User: What surface does this minibinder cover on the RNase III domain of Mesoplasma florum ribonuclease 3?

Target: MHEFFENFGIKINDSKIFSTALTHNSYANETKTKETYQRLEFLGDAVLQMYVSKFLYLNFTNAPEGKLTKTRSDIVRQETLSEIAKMIDLGKIIRLGQGEIKSKGYEKPSILSDVYEAVTAAIYLDQT

Starting binder: DYKEEAEELLKEILSIKDREEALELFDEAFKKFKKYLEEGDDDEEFKYFIKELILLYIFKFILN

Folding the sequences together gives this model.
Amino acid sequence: MHEFFENFGIKINDSKIFSTALTHNSYANETKTKETYQRLEFLGDAVLQMYVSKFLYLNFTNAPEGKLTKTRSDIVRQETLSEIAKMIDLGKIIRLGQGEIKSKGYEKPSILSDVYEAVTAAIYLDQT
Amino acid sequence: DYKEEAEELLKEILSIKDREEALELFDEAFKKFKKYLEEGDDDEEFKYFIKELILLYIFKFILN
Repeated sequence: MHEFFENFGIKINDSKIFSTALTHNSYANETKTKETYQRLEFLGDAVLQMYVSKFLYLNFTNAPEGKLTKTRSDIVRQETLSEIAKMIDLGKIIRLGQGEIKSKGYEKPSILSDVYEAVTAAIYLDQT
Repeated sequence: DYKEEAEELLKEILSIKDREEALELFDEAFKKFKKYLEEGDDDEEFKYFIKELILLYIFKFILN
């Protein structure tokens, strides 16, 4: 966990919030862990929407609002989020239950996308 | 294949540890692909790549 984020220049201050962001329900069910990534995913969606909105606003100054809105929706979606999650090798550090590991949950677009949003929230809370 | 070359560029940006050096490469890549979008040829692979480039920027530079 720490090595993964340090490779991207991210120093973890609160290890617990990052552990929560990386915890899938299948792991929590097997280990009786209560904290899973769903609430962080909820926050992470909002964080991504805000920062993507800001980036588009500042860098596409001639684009009408309708185009900015559509472009944002195309960026903040499962397909796109899962591809960047794969590129950073996020699946390697996700905590999955044994059954989910056997079904290769660490490669599933839905899990990768959810965890990417949860990690976004964890970084946001830890760094701000 | 542009997709393969684009993915290698994204991975290169991610691998650069010096923040300013990584930003210079990001800025060059973003300007190139922004120009393609503004000049009106909507190649789906280029549109897809710009989306990943924006998310990489937020992950590596903004939240950090």

Advisor: It covers a mostly helical, hydrophobic patch bordered by acidic residues. The structures and effects described here all come from computation and have not been checked by experiment. Each design modifies the best one so far, the parent sequence.

User: What do K11→Y, L14→M, K51→R and L55→V do?

Advisor: Together they are predicted to be deleterious. R51 adds a salt bridge to target D74, but M14 in helix 1 loses target F8 and I88, and the shorter V55 in helix 3 loses target I75 and T80. The lost packing probably outweighs the charge pair.

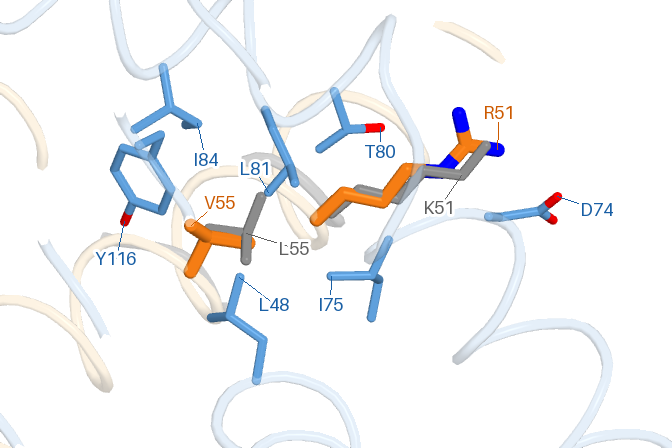
L55→V and K51→R near target D74, I75 and I84, with old side chains gray, new ones orange and target residues blue. The close-ups each come from a single predicted structure, whose polar contacts are dashed; some don't hold up in repeat predictions, and the text doesn't count them.

User: And F26→W with E52→L?

Advisor: This design is predicted to bind more tightly and becomes the parent sequence. W26 in helix 2 still meets target F55. L52 replaces a negative charge beside target E83 with packing against E83 and I84, plausibly relieving repulsion, though either substitution could contribute.

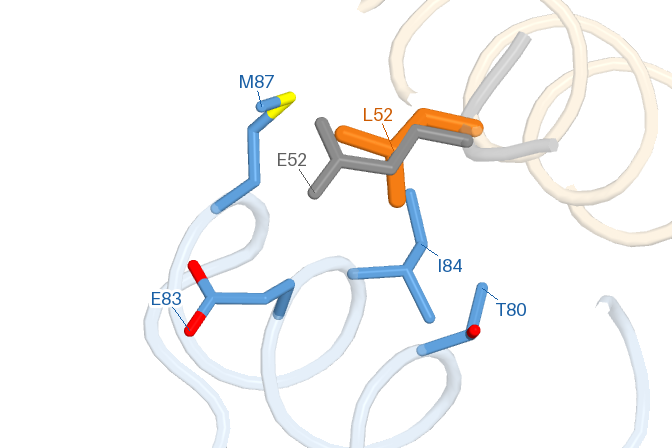
E52→L beside target E83 and I84.

User: How about L55→K and F59→I?

Advisor: They are predicted to be strongly deleterious. K55 hydrogen-bonds to target T80 and the I75 backbone, but brings a charge into hydrophobic surroundings. The smaller I59 loses target F8, I10 and I88.

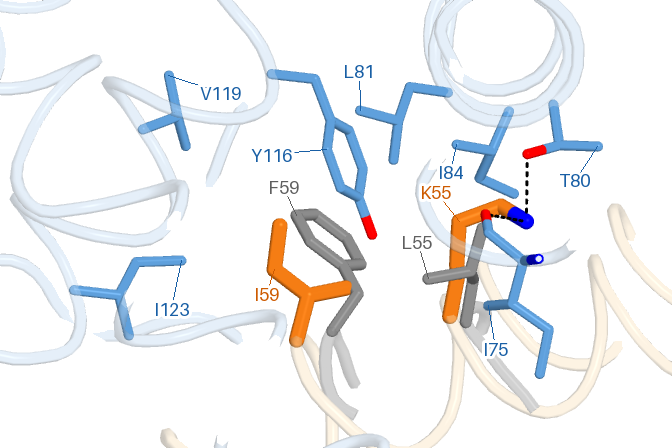
L55→K and F59→I among target I75, T80 and Y116.

User: What about I54→L with L55→I?

Advisor: The design is predicted to bind much more weakly. L54 adds target V52, while I55 trades target T80 for Y116. Only the branching of these side chains changes, suggesting that shape matters here.

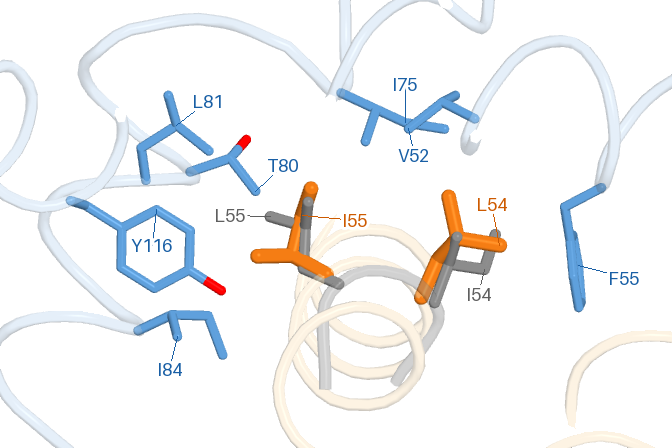
I54→L and L55→I near target V52, I75 and T80.

User: And K34→R with K51→Y?

Advisor: This pair is predicted to be beneficial and is carried forward. R34 keeps lysine's hydrogen bond to the target N59 backbone. Binder Y51 still lies against target D74 and I75, adding a hydrogen bond to D74. Binder L37 and E38 also gain contacts, so the credit may be shared.

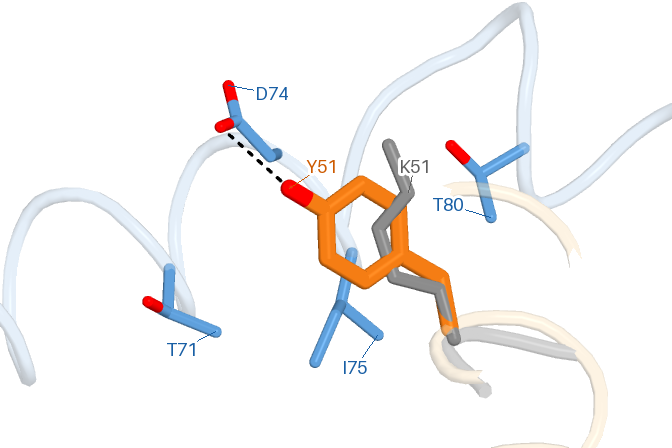
K51→Y beside target D74 and I75.

User: What happens with E7→L and Y57→M?

Advisor: They are predicted to be deleterious. L7 only grazes target M87, where glutamate rests against it. M57 still meets target F55, though perhaps less snugly than an aromatic ring.

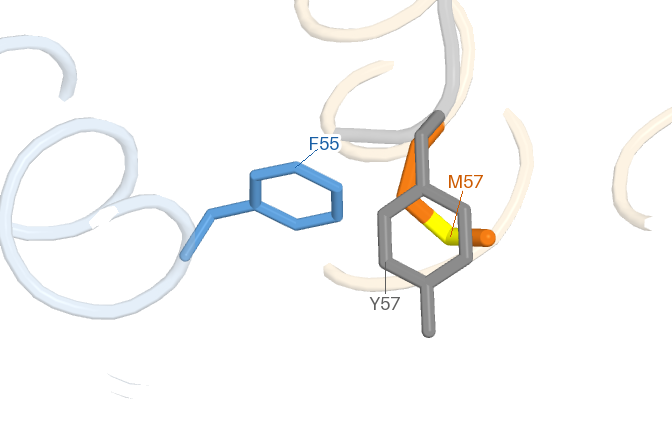
Y57→M beside target F55.

User: And Y48→M with F49→M?

Advisor: The pair is predicted to be neutral, so the parent sequence stays. M48 keeps the packing against target E79, T80 and E83 without the hydrogen bond to the E79 backbone, which appears dispensable. Neither residue at 49 touches the target consistently.

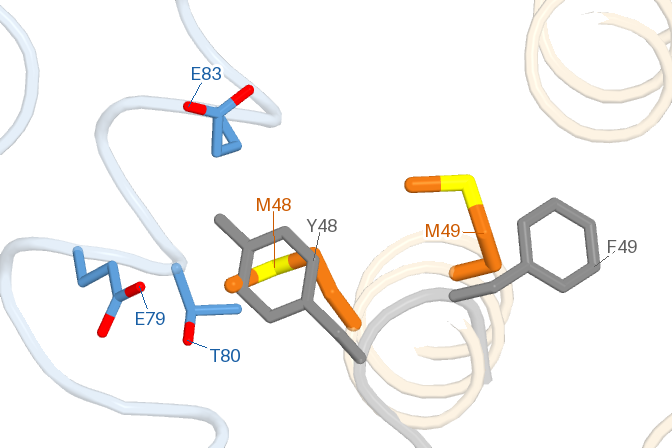
Y48→M and F49→M with target E79, T80 and E83.

User: How do L55→I and I58→L fare?

Advisor: This design is predicted to bind more weakly. I55 again exchanges target T80 for Y116, while L58 retains target Y51 and V52. Leucine's shape may suit position 55 better, but neither substitution is isolated.

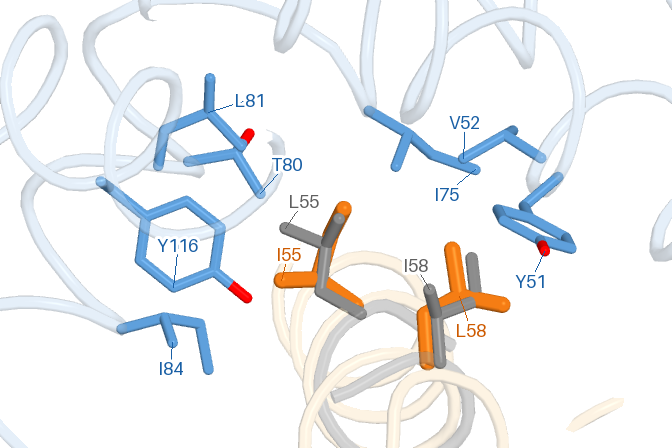
L55→I and I58→L near target Y51, V52 and T80.

User: What about L14→K and R34→H?

Advisor: They are predicted to be strongly deleterious. K14 gains a salt bridge to target D89, yet puts a charge beside hydrophobic F8 and I88, which may be costly. The shorter H34 loses the hydrogen bond to target N59.

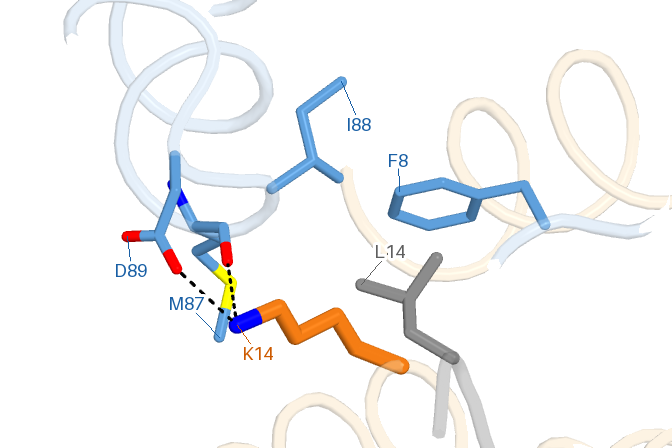
L14→K among target F8, M87, I88 and D89.

User: And F30→L with Y57→F?

Advisor: The result is predicted to bind far more weakly. In helix 2, F30 spans target F55, N59 and F60, whereas leucine reaches only F55. F57 keeps its contact with target F55 but lacks the hydroxyl. Either loss could matter.

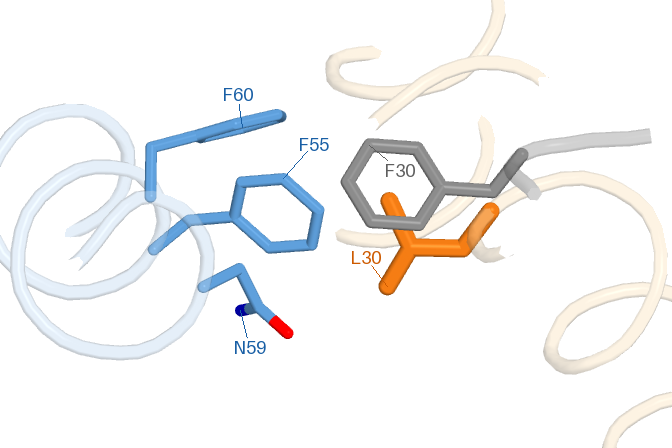
F30→L near target F55, N59 and F60.

User: What do Y51→F and I54→Y do?

Advisor: They are predicted to be strongly deleterious. Phenylalanine lacks the hydroxyl that bonds to target D74, and tyrosine adds bulk where I54 meets target F55 and I75. The modelled placement is too uncertain for new contacts to explain the result.

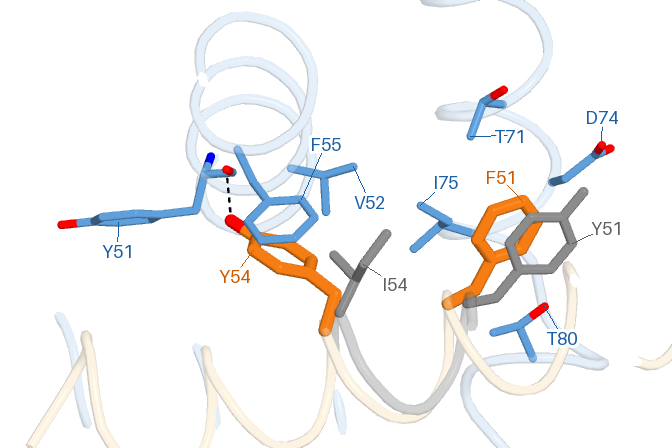
Y51→F and I54→Y with target F55, D74 and I75.

User: And I54→Y with F59→V?

Advisor: This design is predicted to bind much more weakly. Y54 adds target F60, but V59 keeps only target Y116, losing F8, I10, I88 and I123. Valine probably underfills that pocket, and Y54 may also fit poorly.

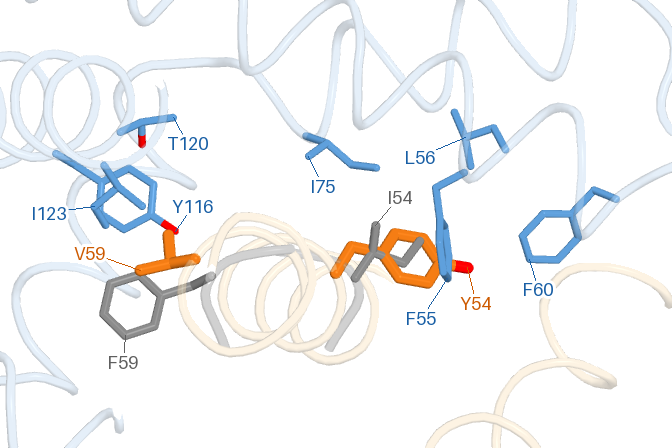
I54→Y and F59→V near target F55, F60 and Y116.

User: How about L37→S and K60→R?

Advisor: The combination is predicted to be deleterious. Small, polar S37 gives up leucine's contacts with target F60, K67 and T71. R60 gains a hydrogen bond to the target F8 backbone, apparently too little to compensate.

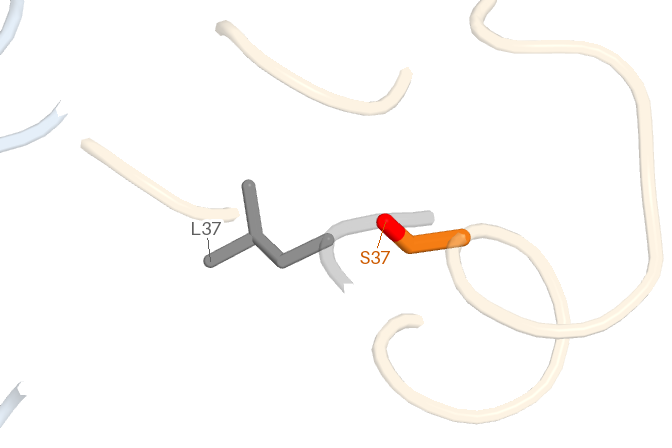
L37→S, with the old binder overlaid on the new pose and no target residue near enough to draw.

User: What about L10→W, K17→S, Y57→L and F59→L?

Advisor: Together they are predicted to be strongly deleterious. W10 extends to target I84 and I88, S17 loses a glancing contact with target N7, and L57 stays on target F55. L59 loses target I10 and I88, a plausible cost among several changes.

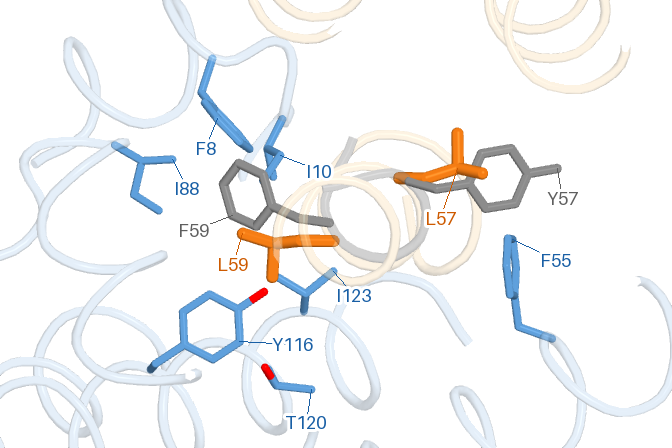
Y57→L and F59→L near target F8, F55 and Y116.

User: And L10→R with I58→L?

Advisor: The design is predicted to bind far more weakly. R10 still meets target M87, and L58 target Y51 and V52, so their contacts explain little. Binder L14, L37 and Y48 lose some packing, perhaps reflecting a shifted fit.

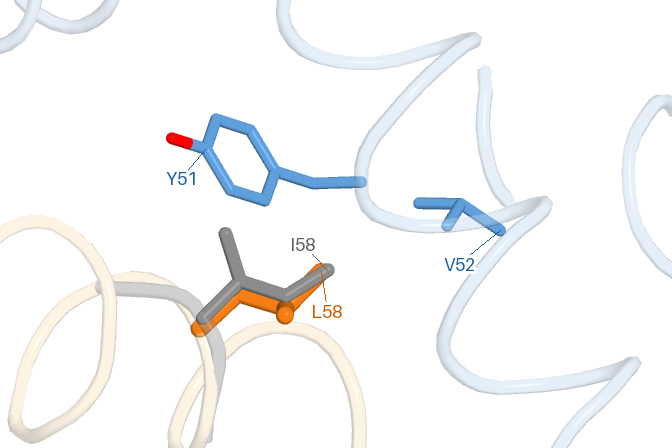
I58→L beside target Y51 and V52.

User: How do L37→R and F59→Y fare?

Advisor: They are predicted to be strongly deleterious. R37 swaps leucine's packing for a hydrogen bond to target T71. Y59 hydrogen-bonds to target T120 and the Y116 backbone but leaves F8 and I10. The polar bonds seem a poor trade for hydrophobic contact.

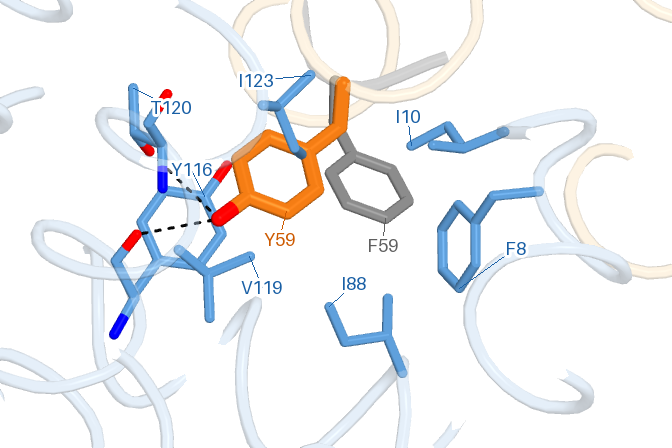
F59→Y among target F8, I10, Y116 and T120.

User: What about K3→R, Y48→M, I62→A and N64→H?

Advisor: This design is predicted to bind more tightly and becomes the parent sequence. At the binder's tail, H64 exchanges hydrogen bonds to the target backbone for packing across G9, I10 and Q127. The smaller A62 still touches target Y51, M48 lies on target E79 and T80, and position 3 remains without lasting contact. The broader tail packing may help, but no substitution can be credited alone.

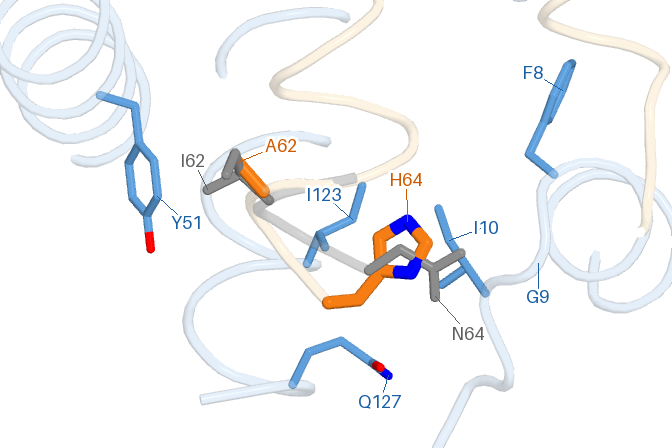
I62→A and N64→H near target G9, I10, Y51 and Q127.

User: And F30→Q, R34→Y, L52→W and H64→Y?

Advisor: These are predicted to be strongly deleterious. Q30 and Y34 both lose hold of the target around N59 and F60, suggesting that helix 2 loosens. W52 trades target I84 for M87, and Y64 loses target G9.

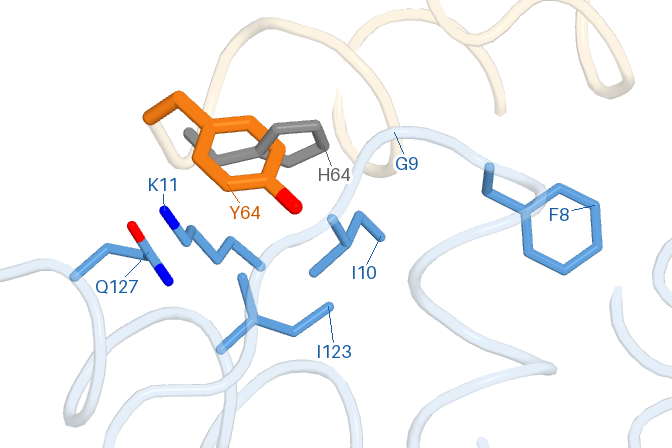
H64→Y near target G9, I10 and Q127.

User: What do F30→A and E38→D do?

Advisor: The design is predicted to bind more weakly. A30 loses target F55, N59 and F60, and D38 loses target F60. Both side chains are probably too short to reach.

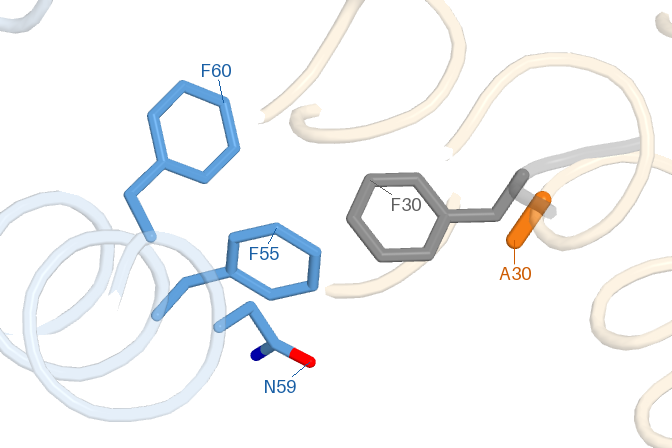
F30→A with target F55, N59 and F60.

User: Which design is best overall, and what does this target want?

Advisor: The best carries K3→R, F26→W, K34→R, Y48→M, K51→Y, E52→L, I62→A and N64→H, and is predicted to bind much more tightly than the start, with a confidently modelled interface.

Final binder: DYREEAEELLKEILSIKDREEALELWDEAFKKFRKYLEEGDDDEEFKMFIYLLILLYIFKFALH

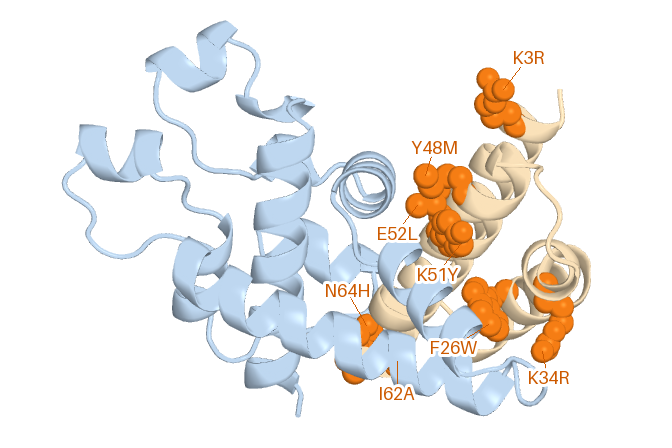
The final complex, with the target pale blue, the binder pale orange and side chains changed from the start as orange spheres.

The predictions favor a closely fitted hydrophobic core on binder helix 3: I54 against target F55 and I75, L55 between target I75 and I84, I58 on target Y51 and V52, and F59 among target F8, I10, I88 and I123. Binder L14, F30 and L37 extend that packing from the other helices.

Around the core, they favor an uncharged residue at 52 beside target E83, tyrosine at 51 bonding to target D74, and a long hydrogen-bond donor at 34 for target N59. Because the substitutions come in groups, these preferences are inferences. The predictions disfavor shrinking binder F30 or F59, altering the branching of core side chains, and putting charged or polar groups into hydrophobic sites, even when a hydrogen bond or salt bridge is gained.